Changing a nanobody against a lipocalin-like protein from Arcicella

A leucine just past a short helix stands out on this lipocalin-like protein from Arcicella. The starting nanobody gathers its CDR2 side chains around that leucine, while CDR3 and the framework reach neighboring parts of the surface. All structures and effects on binding described here are computed, and none has been tested by experiment.

Target sequence: MKAIAIFFSILLVACTSKEDSLLLSESSLNVSIVGKWAPTYFTQTKNADGTFGEWHRINTFVALPVYEFTSDGQFLTDGKPAANCCFAGNKYSVAVNKISFTETKNCPEALCMACPSSWTISEIKGDTLILEECMARNKFVKTK

Starting nanobody: EVQLVESGGGLVQAGGSLRLSCVASGIDLELLSVAWYRQPPGNERDWVATIRGDKTKYADSVKGRFTVSRDNAKNTLYLQMNSLEPEDTATYYCWDNFLQIWGQGTLVTVSS

The predicted pose of the binder on its target:
Amino acid sequence: MKAIAIFFSILLVACTSKEDSLLLSESSLNVSIVGKWAPTYFTQTKNADGTFGEWHRINTFVALPVYEFTSDGQFLTDGKPAANCCFAGNKYSVAVNKISFTETKNCPEALCMACPSSWTISEIKGDTLILEECMARNKFVKTK
Amino acid sequence: EVQLVESGGGLVQAGGSLRLSCVASGIDLELLSVAWYRQPPGNERDWVATIRGDKTKYADSVKGRFTVSRDNAKNTLYLQMNSLEPEDTATYYCWDNFLQIWGQGTLVTVSS
Repeated sequence: MKAIAIFFSILLVACTSKEDSLLLSESSLNVSIVGKWAPTYFTQTKNADGTFGEWHRINTFVALPVYEFTSDGQFLTDGKPAANCCFAGNKYSVAVNKISFTETKNCPEALCMACPSSWTISEIKGDTLILEECMARNKFVKTK
Repeated sequence: EVQLVESGGGLVQAGGSLRLSCVASGIDLELLSVAWYRQPPGNERDWVATIRGDKTKYADSVKGRFTVSRDNAKNTLYLQMNSLEPEDTATYYCWDNFLQIWGQGTLVTVSS
């Protein structure tokens, strides 16, 4: 009789659960960026004093891409993996109001601007998204 | 409006020279990384040259023959093309990697 083996309990701390919880908490801020976003061709550029100027129309002879943020964390442009020289990455994550990219394209010849690797969500309201991409804000509308 | 407009293309004999211009509106080229691309007839766009600040890079096919430069007072990007070859025949485009925008292009034809 007797002799109960004491089993060592699991020491595992759920750090990944905390990060997932934090991201879910941030994504519950009324509106998610998941979906397809068409460019409006309107941009604001940043002034020397850190404020943004007026909205200006972009006139370009190659269409700006449709952005897509998938629910499983992929970032696509025009339906293809988005990573390009000096631009974004194939995977994204959101924390607070920042979009961070991984799986970036390495282009040593490209002379990229010294921009932050993350974008800032300046506004997400209804079908409108405004992203600060380096020194400019770009306006998008959700596609159906 | 924010836009890029190329000019200066035309017909030139092999061995000749040509200078292309790209005028920017609504953005300040001094602060940007800007590039020349070209599209030969029936082919894909190929990178030619990039300038950011005082740094430049060139495709191997144009090194020593082409020079990219910028005039900040005129907000204009230049491509000086020397020792032109028939293989340089293409539509040349100005591109800004900040807003990812393209100009309409300017056609360069190099005859033998």

Numbering runs sequentially along each chain and follows no antibody scheme. The leucine is target L111. Each mutant is compared with the baseline, the best design so far, which is initially the starting nanobody.

The first mutant, I51W+F98K, ranks worse. In the baseline, I51 in CDR2 only grazes target L111, while F98 in CDR3 lies against target M113, C134, M135 and A136. The mutant has no reliable modeled pose, so its contacts cannot be read. A charge on that nonpolar patch or the bulk of tryptophan could be responsible.

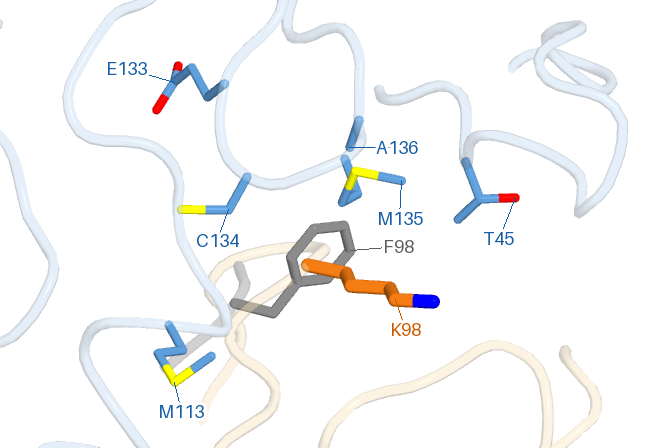
F98K near target M113, C134, M135 and A136, with the old side chain gray, the new one orange and target residues blue. Here and below, any dashes link polar atoms that lie close in one sampled model; the discussion ignores those that don't recur across predictions.

With T56I+I101F, predicted binding is weaker. T56 in CDR2 has little contact with target L111, and I101 in CDR3 rests on target I58 and T60. Both replacements are larger and hydrophobic, but the complex again cannot be modeled with confidence, leaving the cause open.

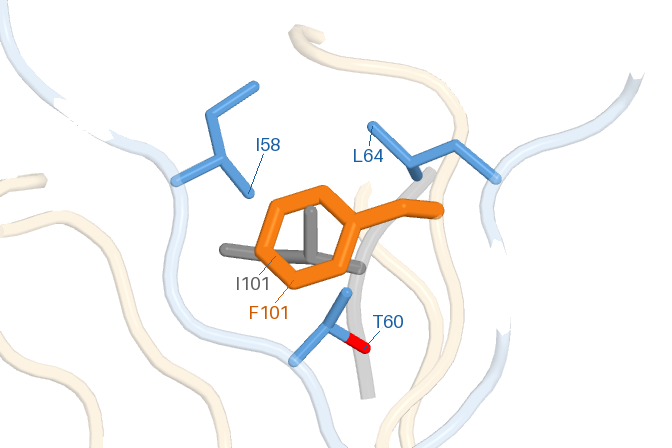
I101F beside target I58, T60 and L64.

L32F+F98G ranks better and becomes the baseline. In CDR1, L32 touched target M113, and F32 reaches both M113 and M135. G98 gives up nearly all the packing of the old ring. Nanobody L31 now meets target A48 and N97 meets target C86, although E1 and R52 each lose a hydrogen bond. Removing the CDR3 ring may let the loops settle differently, but the two changes cannot be credited separately.

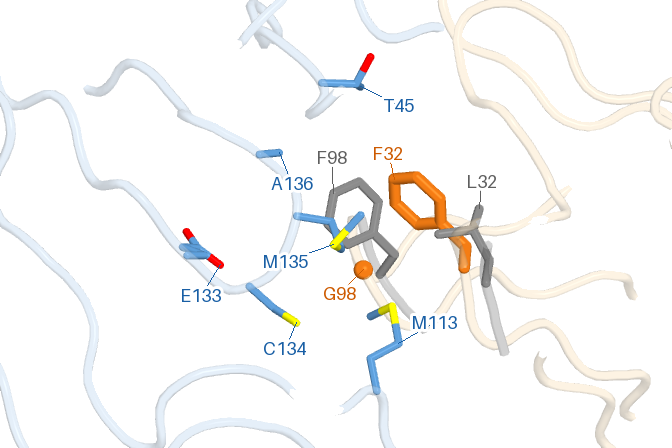
L32F+F98G with target M113, C134, M135 and A136.

G26T+F32G leaves predicted binding about the same, and the baseline stays. In CDR1, the backbone hydrogen bond from G26 to target T45 gives way to T26 packing against target H56. G32 loses almost all contact with the methionines, while nanobody E1 regains its bond to target N59. Either gains offset losses, or the ring at 32 matters less than its contacts suggest.

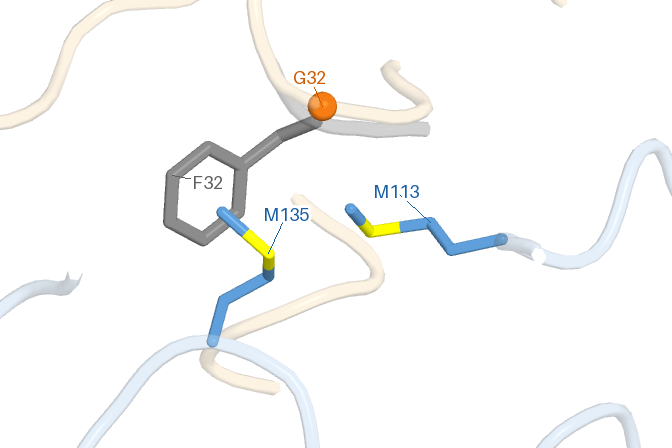
F32G next to target M113 and M135.

Predicted binding weakens with I27R. This CDR1 position contacts target T45 with either side chain, and nanobody E1 and V2 even add contacts. The contacts therefore do not explain the result, though arginine may be a poor substitute for a compact hydrophobic residue when it finds no charged partner.

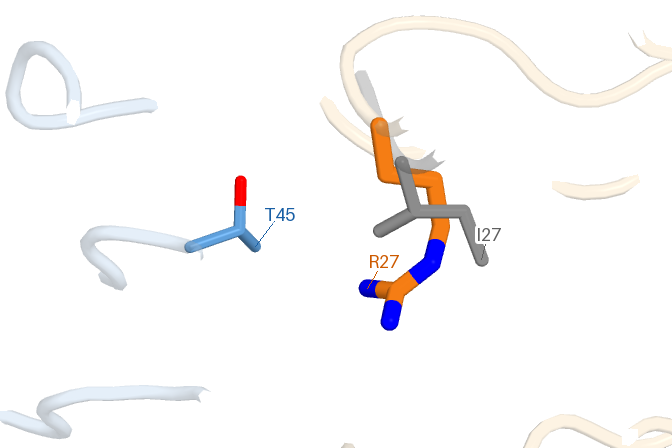
I27R beside target T45.

N97T strengthens predicted binding and is carried forward. N97 in CDR3 lay against target C86 and M113, whereas T97 only brushes M113 in this model. The gain belongs to this one change, yet no new contact accounts for it. The branched threonine might favor a more suitable loop shape.

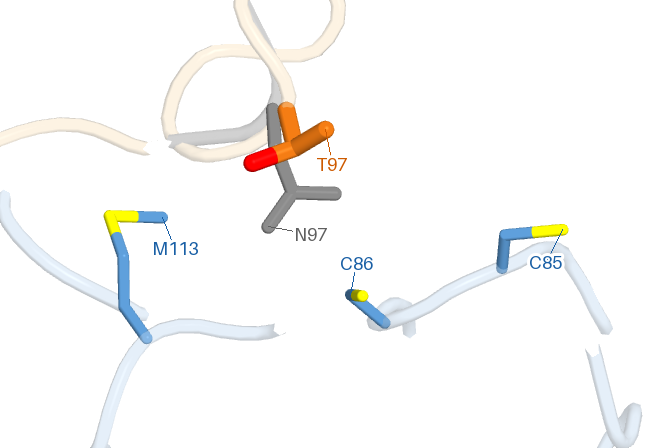
N97T near target C85, C86 and M113.

K57R ranks about level with the baseline and is not kept. In CDR2, arginine preserves the lysine's hydrogen bond to the backbone of target P108 and its contact with L111, but no longer rests on E109. Nanobody Q3 and R52 lose hydrogen bonds, and S33 gains contact with target M113. Either long, positive side chain seems able to serve here.

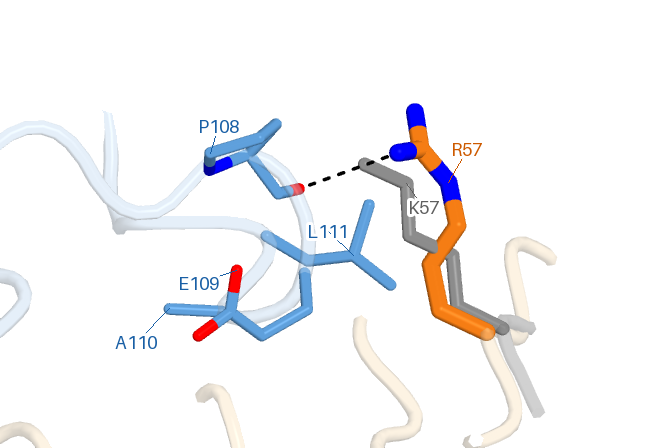
K57R alongside target P108, E109 and L111.

The mutant T50S+I101V ranks worse. Each change removes one carbon. S50 in CDR2 still touches target L111, and V101 packs against target I58, which I101 now only skims. Elsewhere, despite some new packing, nanobody Q3 and G26 lose their hydrogen bonds to target N59 and T45, and F32 leaves target M113. The cost may lie in these wider shifts.

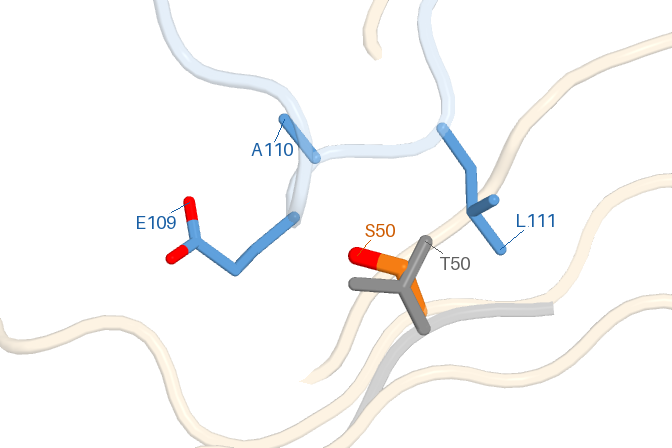
T50S with target E109, A110 and L111.

For T97N+Q100H, predicted binding is weaker. Restoring asparagine brings back contact with target C86 but undoes a favorable change. Nearby in CDR3, Q100 hydrogen-bonds to target N84 and lies against F87, and histidine keeps only the F87 contact. The lost bond may add to the cost, though the reversal alone could explain it.

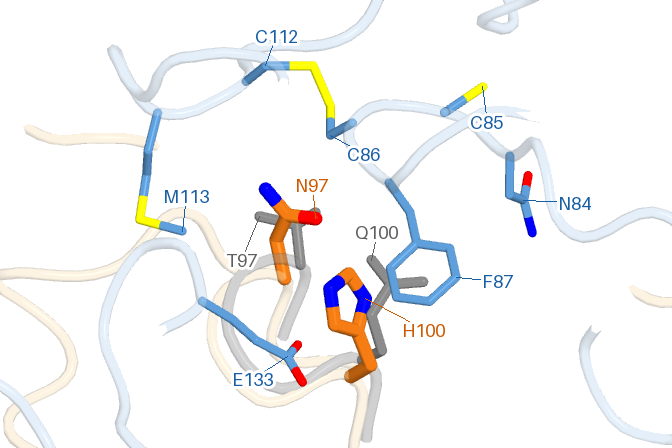
T97N+Q100H near target N84, C86, F87 and M113.

G26N+F32N gives stronger predicted binding and becomes the new baseline. N26 keeps the backbone hydrogen bond to target T45 and adds packing against H56, combining what glycine and threonine each offered. N32 retains contact with target M135 but releases M113. Nanobody S33 and Q100 gain hydrogen bonds to the backbones of target A110 and C85, respectively, and T50 meets A110, while I27 leaves target T45. Together, the asparagines appear to allow a closer fit against the target's main chain.

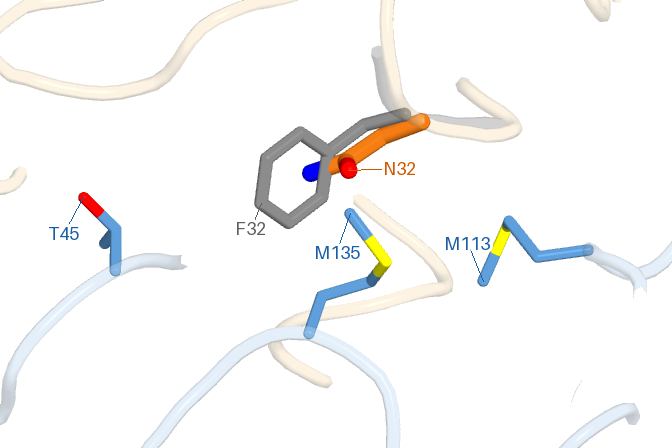
F32N near target T45, M113 and M135.

T50Y+K57R ranks far worse. In this baseline, T50 hydrogen-bonds to the backbone of target E109 and packs against A110 and L111. Tyrosine keeps the packing without the bond, and nanobody R57 fails to bond to target P108. The bonds from S33 to target A110 and from Q100 to target C85 also vanish. Since K57R was tolerated earlier, the tyrosine is the likelier cause.

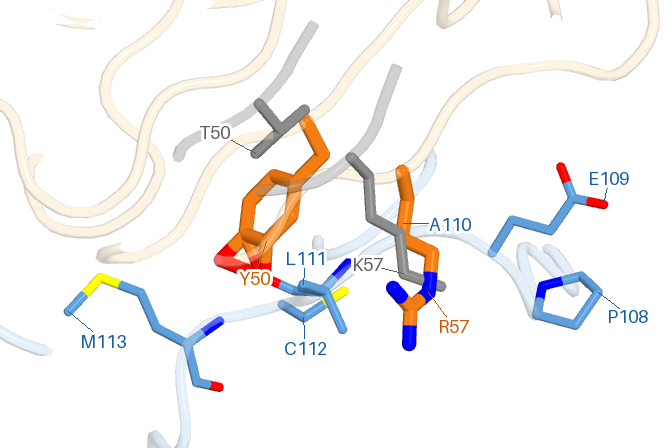
T50Y+K57R beside target P108, E109, A110 and L111.

Predicted binding is weaker for K55T+G98F. T55 in CDR2 sits closer against target L111 than the lysine did, and the restored F98 covers target C86, C112, M113 and M135, which glycine largely left alone. Nanobody N26 gains a bond to target H56, but N32 loses target M135 and S33 loses its bond to the L111 backbone. The ring may displace CDR1, although K55T could also contribute.

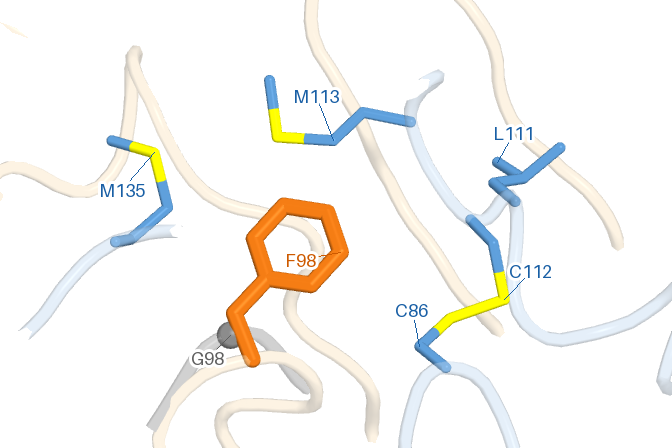
G98F among target C86, C112, M113 and M135.

N32Q+S33T also ranks worse. Q32 touches target M135 just as asparagine did. S33 in CDR1 hydrogen-bonds to the backbones of target A110 and L111, whereas T33 keeps only the L111 bond and packs against that residue. The added methyl group may hinder the hydroxyl's approach, though the longer Q32 is not ruled out.

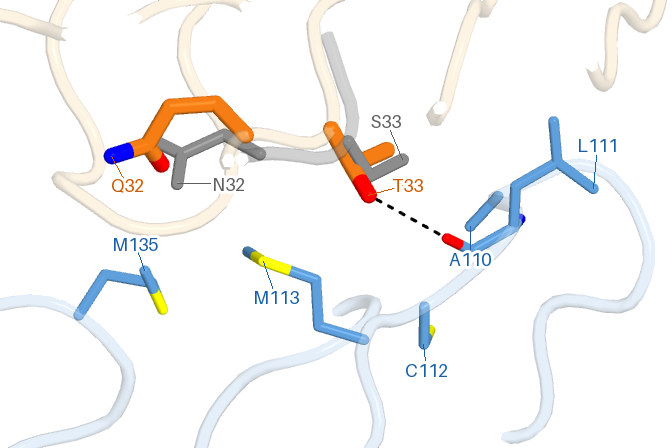
N32Q+S33T with target A110, L111 and M135.

With N26R+S33N, predicted binding is much weaker. R26 hydrogen-bonds to target H56 but loses the backbone bond to T45. N33 forfeits both of the serine's bonds and merely grazes target M113. Nanobody T50 and K57 lose their bonds to target E109 and P108, and T97 leaves target C86. This pattern suggests that asparagine is too large beside the helix, but R26 may share the blame.

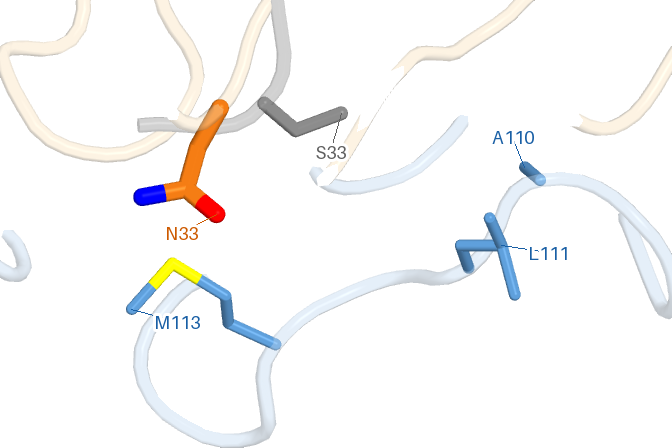
S33N near target A110, L111 and M113.

Tried alone on the current baseline, K57R again makes little difference to the ranking and is not adopted. The arginine keeps the bond to the target P108 backbone and the packing on L111, while giving up contact with E109. The two basic residues still look interchangeable.

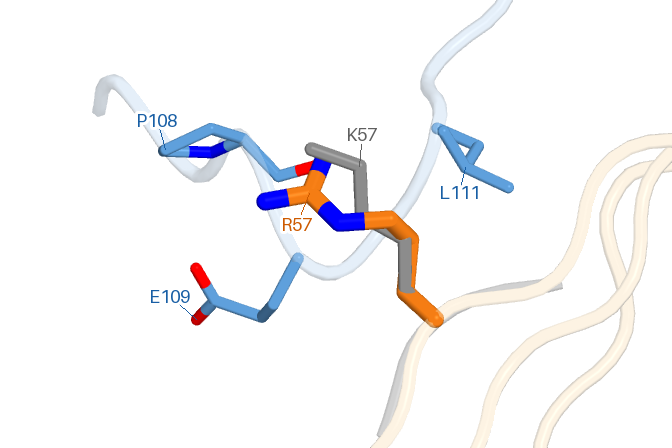
K57R next to target P108, E109 and L111.

T50Y by itself ranks far worse. Y50 touches target L111 but loses both the E109 backbone bond and the A110 contact. Nanobody S33 and K57 lose their bonds to target A110 and P108, and N32 leaves target M135. Tyrosine is thus enough to account for the drop seen with T50Y+K57R, probably because its ring pushes neighboring residues away from the helix.

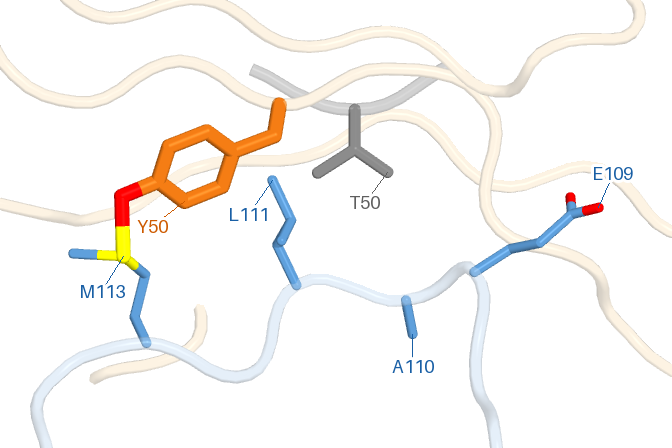
T50Y beside target E109, A110, L111 and M113.

The best design overall is the standing baseline, G26N+L32N+N97T+F98G relative to the start. It ranks far better than the starting nanobody, and its interface is modeled with confidence.

Final nanobody: EVQLVESGGGLVQAGGSLRLSCVASNIDLELNSVAWYRQPPGNERDWVATIRGDKTKYADSVKGRFTVSRDNAKNTLYLQMNSLEPEDTATYYCWDTGLQIWGQGTLVTVSS

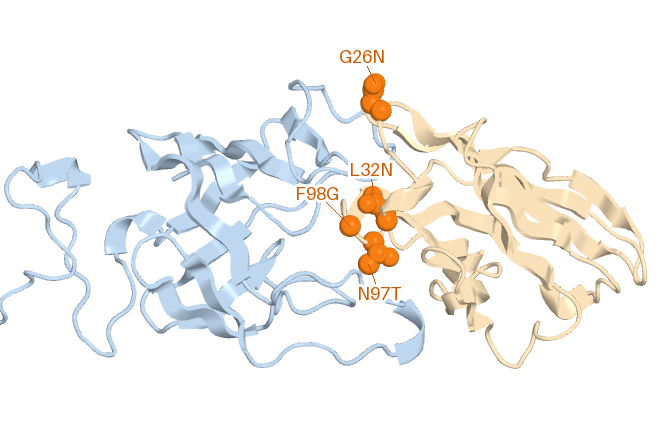
The whole final complex, with the target pale blue, the nanobody pale orange and side chains that differ from the start as orange spheres.

The predictions favor a binder that hydrogen-bonds to the target backbone from P108 to L111 while packing around the leucine. That means small hydroxyl side chains at nanobody 33 and 50, preferably serine and threonine respectively, and lysine or arginine at 57. Nanobody R52 adds packing on target L111 and M113.

Around target C86, M113 and M135, the models prefer modest side chains: threonine at nanobody 97 and, on the evidence of paired changes, asparagine at 32 and glycine at 98. Nanobody Q100 offers an amide to target N84 and the C85 backbone, N26 meets target T45 and H56, and position 27 does better with isoleucine than arginine. The framework completes the interface, with E1, V2 and Q3 along target H56 to N59, and W102 and Q104 along target T60 to V62, although none of these was varied.

The clearest thing to avoid is a bulky ring at nanobody 50. Mutants that enlarge 33, restore phenylalanine at 98 or replace isoleucine at 101 also rank worse, each in company with another change. In these predictions, extra packing tends not to pay when it costs hydrogen bonds to the target's backbone.